# Side-chain changes in a nanobody against a Chloroflexota peptidase A2 domain

The site on this target, a peptidase A2 domain-containing protein from Chloroflexota, posed a mixed chemical problem. Its strands, loops and helical residues placed hydrophobic side chains beside charged and polar groups, so a binder had to cover the former without leaving the latter short of water or hydrogen-bond partners.

Target sequence: MGTFRVQIEVGDPQGERFLAVEALVDTGATNTTLPSPLLASLGVTPHTTTVFELADGRELELGVGRTWVRVNGLQEFTQVVFASEGTEPILGAVTLEEMGLAVDPVKRRLQPVRKYLM

Starting nanobody: EVQLVESGGGLVRAGGSLRLSCAASLRNSKITIVNMGWFRQDPGKEREFVAAINLILGTTSYPDSVKGRFTISKDNARNAVYLQMNNLKPEDTAVYYCAVSFRWQAKEEYFAYWGQGTQVTVSS

Backbone model:
């Protein structure tokens, strides 16, 4: 499995203040997932909740919101899932696609790709 | 650019107490200091983690060697931290360094900016 970690920056909703956090790049995860206390400290609140199925079949209801994420000089106002502080932060597939980024599994880094309509 | 100003070191007898202080200043930065901590080092030895605090959450971290004897606290208005060291032992003798990190996670390798250090000497 070619997972790796990168530094990302997570912003307040106005894009005025950012906090650095290390996140696991995981294209197998749909959603970017961040610690709830980090998001709360930036004044980001969930606008809805979503039910997620865990690997053992249990269901978990988590808050979902949107805020700024920066990585590699790019930024996007992207969907984020509110997870407990002990959960590893994840940079997920939706955010990567929104930014036009893909994983280079050999060099274990993010690289730009072209976006295609259709 | 970060500037760190440390104070409070000195000579104390075993069983005594000292309080170290560290103030950090940051000019024209959009990035916030998230963690501050203390490390110590004897000459010729590796640097040892002593205490850390997340300035946003207030959560603290200590190794077993000082837990219950040392307390880190913060003053967010001054971007400052204090290390209260009680029941000092001769093995606590070292140069104590203040350090800061901009990352949310309080891993030792993320502390990137360091003070000049202050000597603490504990005599028998």
């Amino acid at each position: 499995m070619g997972t790796f970690r990168v530094q990302i920056e997570v912003g307040d909703p106005q894009g005025e203040r950012f906090l650095a956090v290390e996140a696991l790049v995981d294209t197998g995860a749909t959603n970017t997932t961040l610690p709830s206390p980090l998001l709360a400290s930036l004044g980001v609140t969930p606008h809805t909740t979503t039910v997620f199925e865990l690997a053992d079949g249990r269901e978990l209801e988590l808050g979902v919101g949107r805020t700024w994420v920066r990585v590699n000089g790019l930024q996007e106002f992207t969907q984020v899932v509110f997870a407990s502080e002990g959960t590893e932060p994840i940079l997920g597939a939706v955010t990567l696609e929104e930014m036009g980024l893909a994983v280079d599994p050999v060099k274990r880094r993010l690289q730009p790709v072209r976006k295609y309509l259709m | 650019e970060v500037q760190l100003v440390e104070s409070g070191g000195g000579l104390v007898r075993a069983g005594g107490s000292l309080r170290l202080s560290c103030a950090a200043s940051l000019r024209n930065s959009k990035i916030t200091i998230v963690n501050m901590g203390w490390f110590r080092q004897d000459p010729g030895k590796e640097r040892e983690f002593v205490a850390a605090i997340n300035l946003i959450l207030g959560t603290t971290s200590y190794p077993d060697s000082v837990k219950g004897r040392f307390t880190i606290s913060k003053d967010n208005a001054r971007n400052a931290v204090y290390l209260q060291m009680n029941n000092l032992k001769p093995e606590d003798t070292a140069v104590y360094y203040c350090a800061v990190s901009f990352r949310w996670q309080a891993k030792e390798e993320y502390f990137a900016y360091w003070g000049q250090g202050t000597q603490v000497t504990v005599s028998s």

All structures and outcomes were computed from models of the interface, and none was measured. Numbering is sequential along each chain rather than by an antibody scheme, and residues belong to the nanobody unless marked as the target's.

## Round 1: I56Y/Q105N

In the starting design, I56 in CDR2 rested against target L19, while Q105 in CDR3 lay against target E22 and hydrogen-bonded to its backbone. The pair of changes was predicted to impair binding severely. No reliable pose emerged, so neither the bulkier tyrosine nor the shorter amide could be singled out, and the starting design remained the running best.

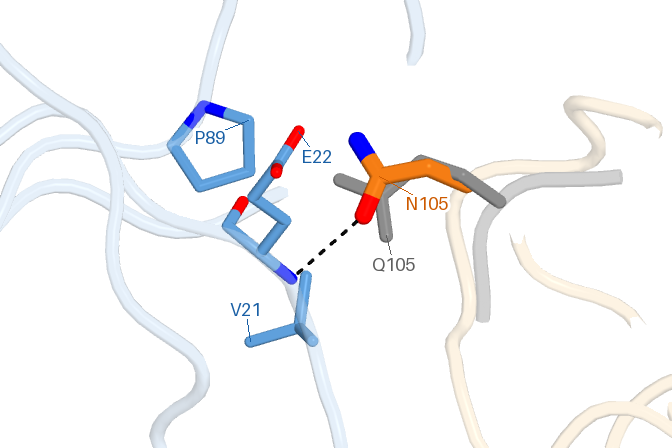
Q105N near target V21, E22 and P89, with the old side chain in gray, the new one in orange and target residues in blue. Throughout, dashed lines are the polar contacts of just the one model drawn; the text follows the consensus of the predictions, so the two can differ.

## Round 2: F102L/Y110F

In CDR3, F102 grazed target A20 and Y110 hydrogen-bonded to target E22. Predicted binding improved, and both changes were carried forward. L102 remained marginal to the interface, while F110, lacking the hydroxyl, packed against target E22. That hydrogen bond therefore appeared dispensable, although the gain could not be assigned to either change.

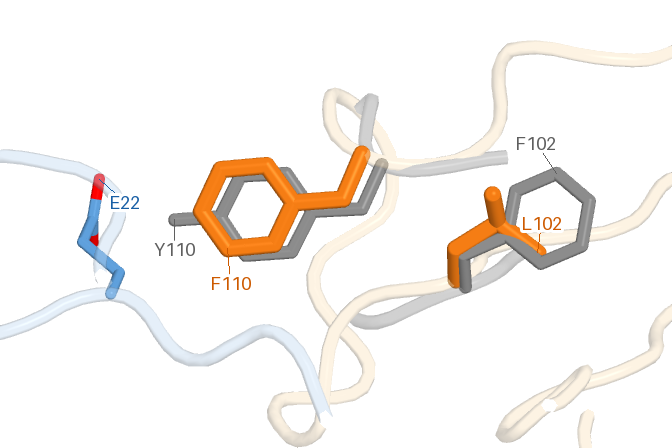
Y110F and F102L, shown with target E22.

## Round 3: Q105M

Methionine replaced the glutamine that contacted target E22 and bonded to its backbone. This change alone was predicted to impair binding greatly and was discarded. The variant could not be placed with confidence. Methionine has similar reach but no amide, which suggested that the hydrogen bond mattered; asparagine in round 1 may have been too short to make it.

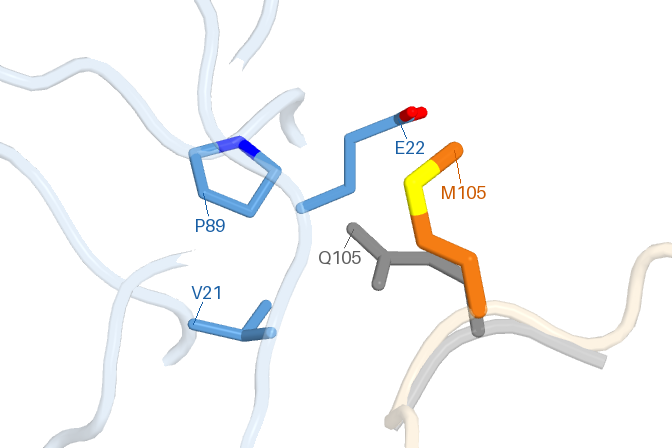
Q105M laid onto the earlier design's pose, with target V21, E22 and P89.

## Round 4: I56R

In the running best, I56 touched the helical target residue S41. Arginine brought a large loss in predicted binding and was not kept. The model gave no dependable arrangement of the two chains, but a long, charged side chain plausibly fitted poorly where a compact hydrophobic one had sat.

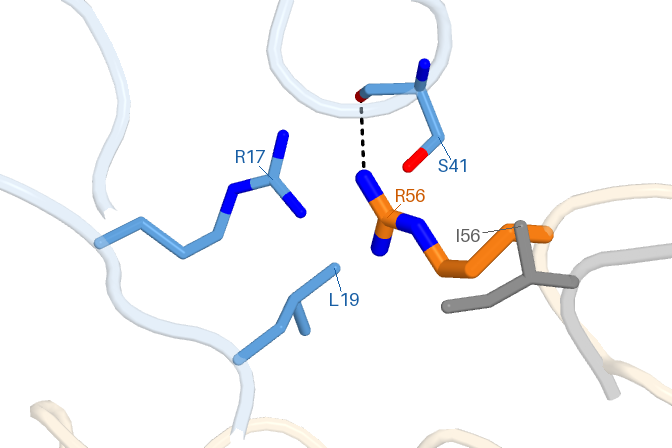
I56R beside target R17, L19 and S41.

## Round 5: R103Y

R103 in CDR3 lay against target Q7 and hydrogen-bonded to it. Tyrosine was predicted to improve binding and entered the running best. Y103 preserved both interactions and added packing against target A20 and V21, although W104 lost its contact with the latter. The flat ring probably covered these strand residues better than the flexible arginine had.

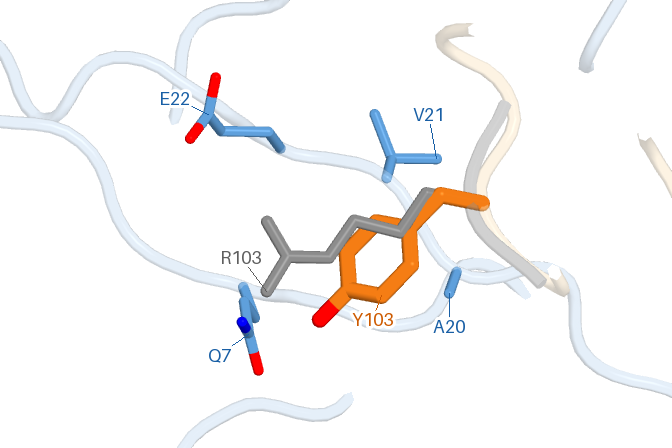
R103Y with target Q7, A20, V21 and E22.

## Round 6: L57H

L57 in CDR2 made only glancing contact with target P37 and E85. The change was predicted to impair binding, so leucine stayed. H57 packed against both residues and hydrogen-bonded to the glutamate, so the contacts did not explain the loss. One possible cost was the removal of water from polar groups.

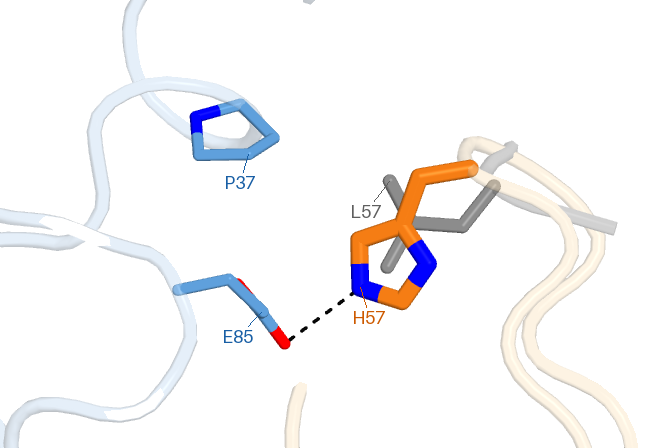
L57H with target P37 and E85.

## Round 7: L102D/Y103F

L102 lay just within reach of target A20, while Y103 covered target Q7, A20 and V21 and hydrogen-bonded to the glutamine. Predicted binding was essentially unchanged, and the running best stood. D102 stayed peripheral, F103 kept the packing without the hydrogen bond, and I56 gained contact with target S41. Unless the changes offset each other, the ring at 103 mattered more than its hydroxyl.

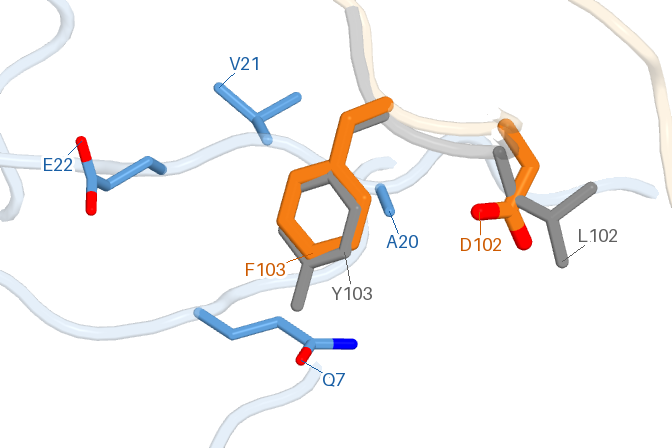
Y103F and L102D with target Q7, A20, V21 and E22.

## Round 8: I31Y/L102N

I31 in CDR1 had no persistent target contact, and L102 only brushed target A20. Together the changes were predicted to improve binding, and both were retained.

Y31 also lacked a steady partner, but N102 formed a backbone-to-backbone hydrogen bond with target A20. T32 bonded to the backbone of target F18, V34 replaced T32 and W104 against target L19, and I56 met target S41. K107 also lost a like-charge approach to target R5. The benefit may have come from this broader resettling, with neither change isolated.

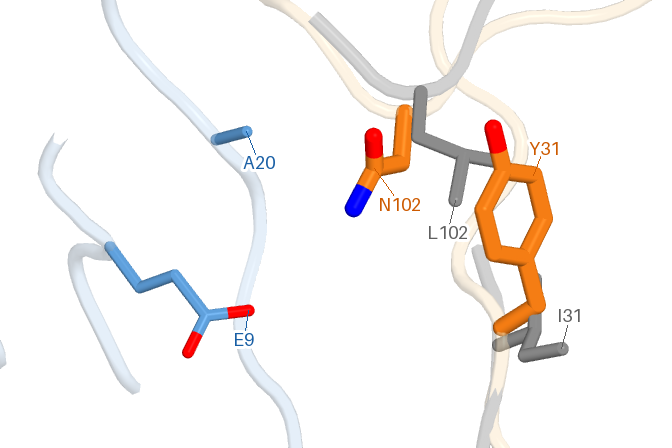
L102N and I31Y with target E9 and A20.

## Round 9: Y103N/F110I

Two rings were replaced: Y103, which covered target Q7, A20 and V21, and F110, which lay against target E22. A steep fall in predicted binding ruled the pair out. N103 hydrogen-bonded to target Q7 but packed only against target A20, I110 merely skimmed target Q7, and T32 lost its bond to target F18. Reduced aromatic coverage of the strands was a likely cause.

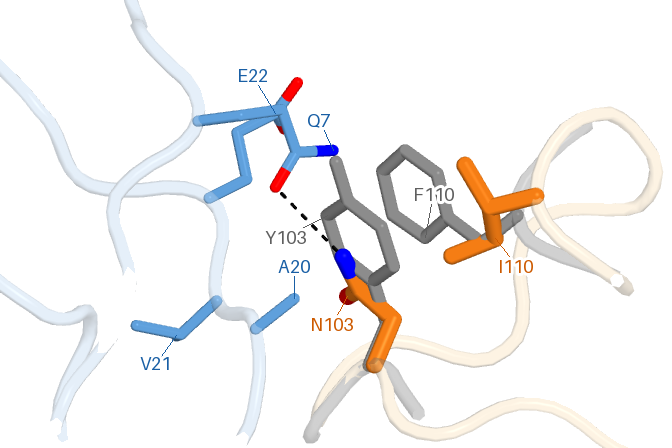
Y103N and F110I with target Q7, A20, V21 and E22.

## Round 10: T32K/F110P

T32 in CDR1 touched target R17 and bonded to the backbone of target F18, while F110 contacted target E22. The combination was predicted to impair binding severely and was dropped.

K32 made backbone contacts with target F18 and S41 and packed against target L19, S41 and L42, and further contacts appeared elsewhere. However, P110 had no stable partner, and K107 lost its salt bridge to target E22. Proline may have distorted CDR3, although a penalty from the lysine could not be excluded.

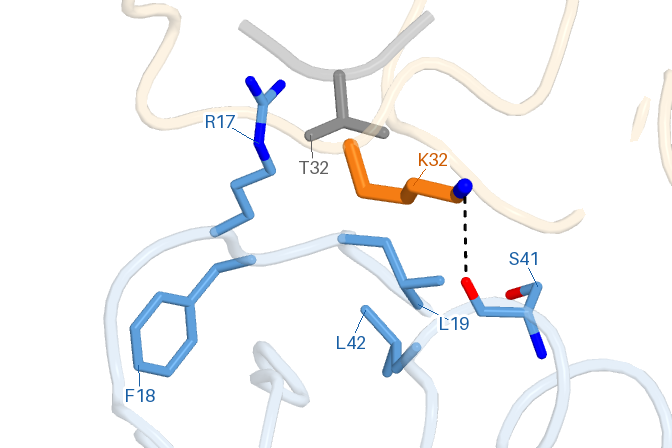
T32K among target R17, F18, L19, S41 and L42.

## Round 11: N102Y

N102 paired through its backbone with target A20. With tyrosine there, predicted binding was far weaker, and asparagine was kept. The backbone bond survived, while CDR1 rearranged so that K30, Y31 and T32 made new contacts with target F18 in place of the earlier T32 bond. These contacts gave no clear explanation, though the larger side chain may have forced a less favorable fit.

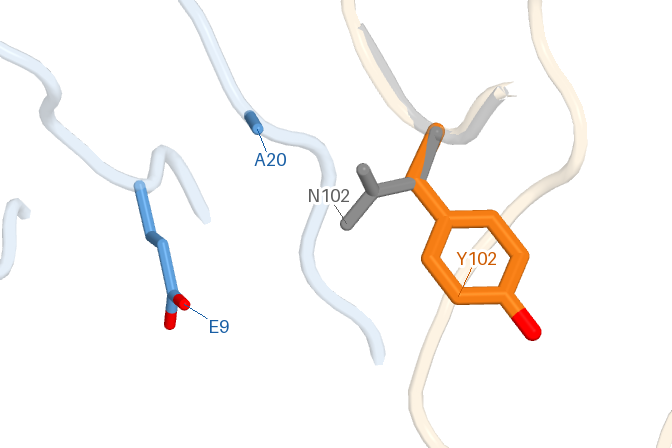
N102Y with target E9 and A20.

## Round 12: T32I

T32 still leaned on target R17 and hydrogen-bonded to the backbone of target F18. Isoleucine was predicted to improve binding and joined the running best. I32 packed against both residues, and K30 gained contact with target R17. Isoleucine retains threonine's beta branching, and its added nonpolar surface apparently outweighed the lost hydrogen bond.

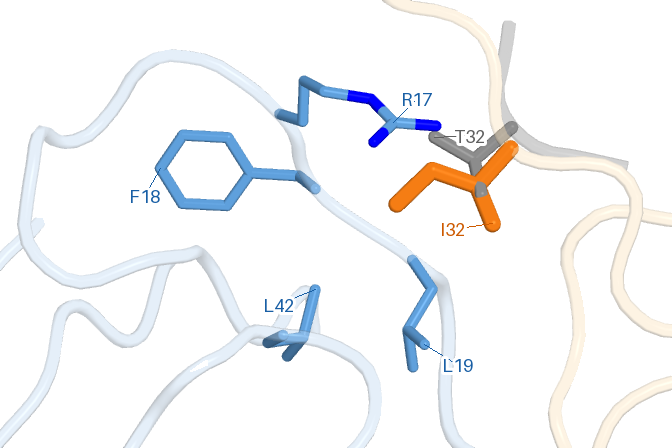
T32I with target R17, F18, L19 and L42.

## Round 13: L57Q/F110Y

By this stage L57 rested on target P37 and E85, and F110 on target E22. The changes left predicted binding about level and were not adopted. Q57 only grazed target P37, whereas Y110 added a hydrogen bond to its packing against target E22. I56 and W104 picked up target P37 and V21, respectively. Gains and losses may have cancelled, or both changes may have been nearly neutral.

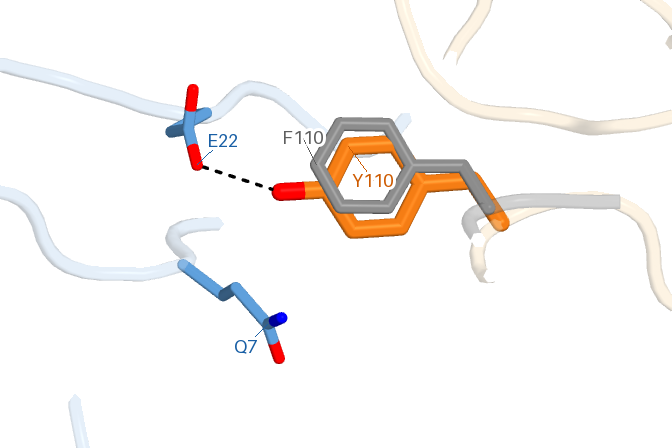
F110Y with target Q7 and E22.

## Round 14: N102R/Y103S

N102 held its backbone bond to target A20, and Y103 spanned target Q7, A20 and V21, hydrogen-bonding to the first. This pair was predicted to impair binding sharply and was rejected. R102 kept the backbone bond and gained a salt bridge to target E9, but S103 reached only target A20. K30 left target R17 and, with I32, paired with the backbone of target F18. The missing ring, the bulk at 102, or both probably outweighed the new polar contacts.

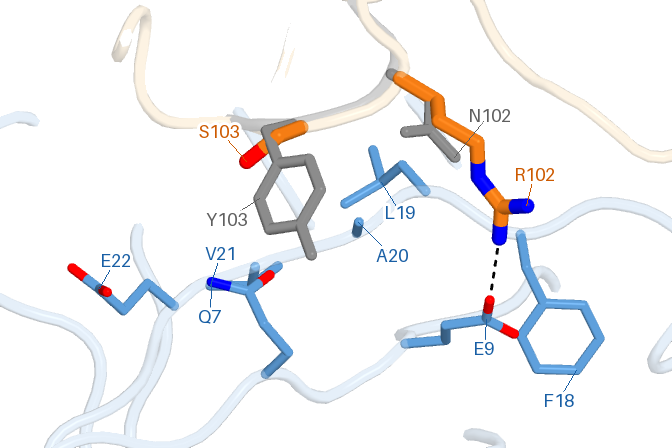
Y103S and N102R with target Q7, E9 and F18 through E22.

## Round 15: I32L/I56L

I32 contacted target R17 and F18, and I56 touched target S41. Predicted binding declined, so both isoleucines remained. L56 kept its contact, but L32 shifted to target L19, while K30 lost target R17 and W104 lost target P35. Because leucine and isoleucine are isomers, the result pointed to side-chain shape at one or both positions.

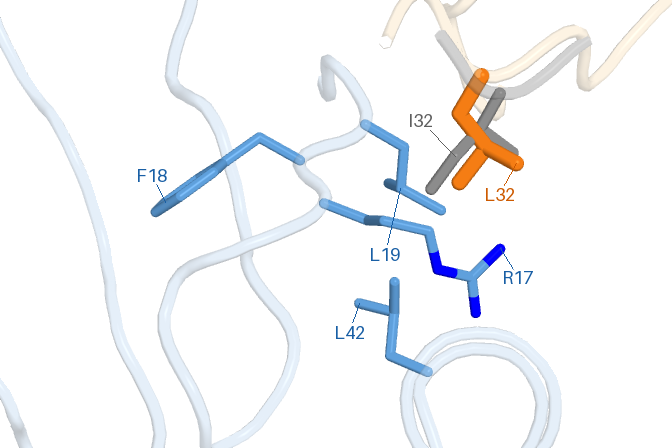
I32L with target R17, F18, L19 and L42.

## Round 16: S29K/Y103L

S29 in CDR1 scarcely reached target R17, while Y103 bonded to target Q7 and packed across target Q7, A20 and V21. The changes were predicted to impair binding and were not kept. K29 found no steady partner, and L103 lost the hydrogen bond and target V21. CDR1 shed several contacts, although I56 and W104 gained others. Leucine seemed an incomplete substitute for the ring, but its effect was not separated from that of S29K.

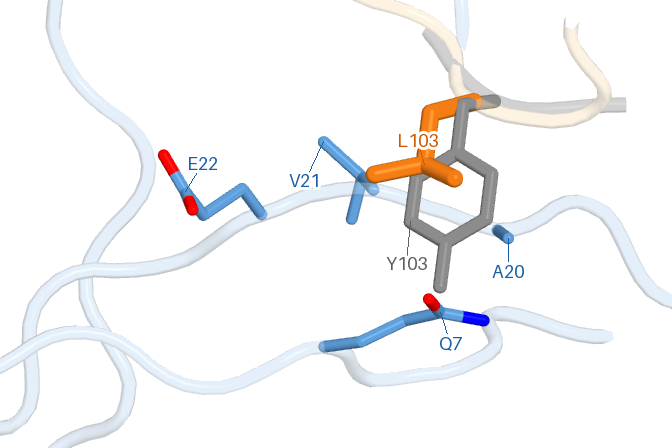
Y103L with target Q7, A20, V21 and E22.

## The resulting design: I31Y/T32I/F102N/R103Y/Y110F

The best design overall came from round 12 and was predicted to bind far better than the starting nanobody, with a confidently modelled interface.

Final sequence: EVQLVESGGGLVRAGGSLRLSCAASLRNSKYIIVNMGWFRQDPGKEREFVAAINLILGTTSYPDSVKGRFTISKDNARNAVYLQMNNLKPEDTAVYYCAVSNYWQAKEEFFAYWGQGTQVTVSS

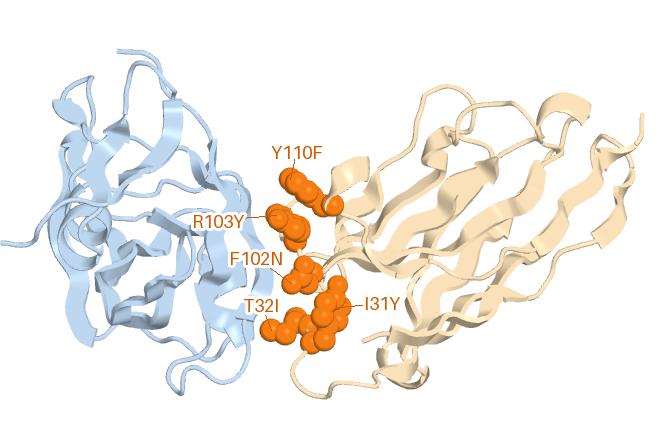
The whole final complex, with the target in pale blue, the binder in pale orange and side chains that differ from the start as orange spheres.

## What the predictions favored

The predictions favored a CDR3 that paired with the target strand and covered its side chains. N102 and W104 made backbone bonds to target A20, and W104, which was never varied, packed against target P35, P37 and L38. Position 103 did best with an aromatic ring over target Q7, A20 and V21. Around target E22, the favored arrangement was glutamine at 105, the K107 salt bridge, and phenylalanine or possibly tyrosine at 110.

Outside CDR3, the models preferred aliphatic side chains: isoleucine at 32 against target R17 and F18, isoleucine at 56 against target S41, and leucine at 57 beside target P37 and E85.

Single changes argued against arginine at 56, histidine at 57, tyrosine at 102 and methionine at 105. Paired changes argued, less directly, against removing the ring at 103 or 110 and against exchanging both isoleucines for leucine. An added hydrogen bond or salt bridge did not ensure better predicted binding, particularly when aromatic packing was lost in the same design.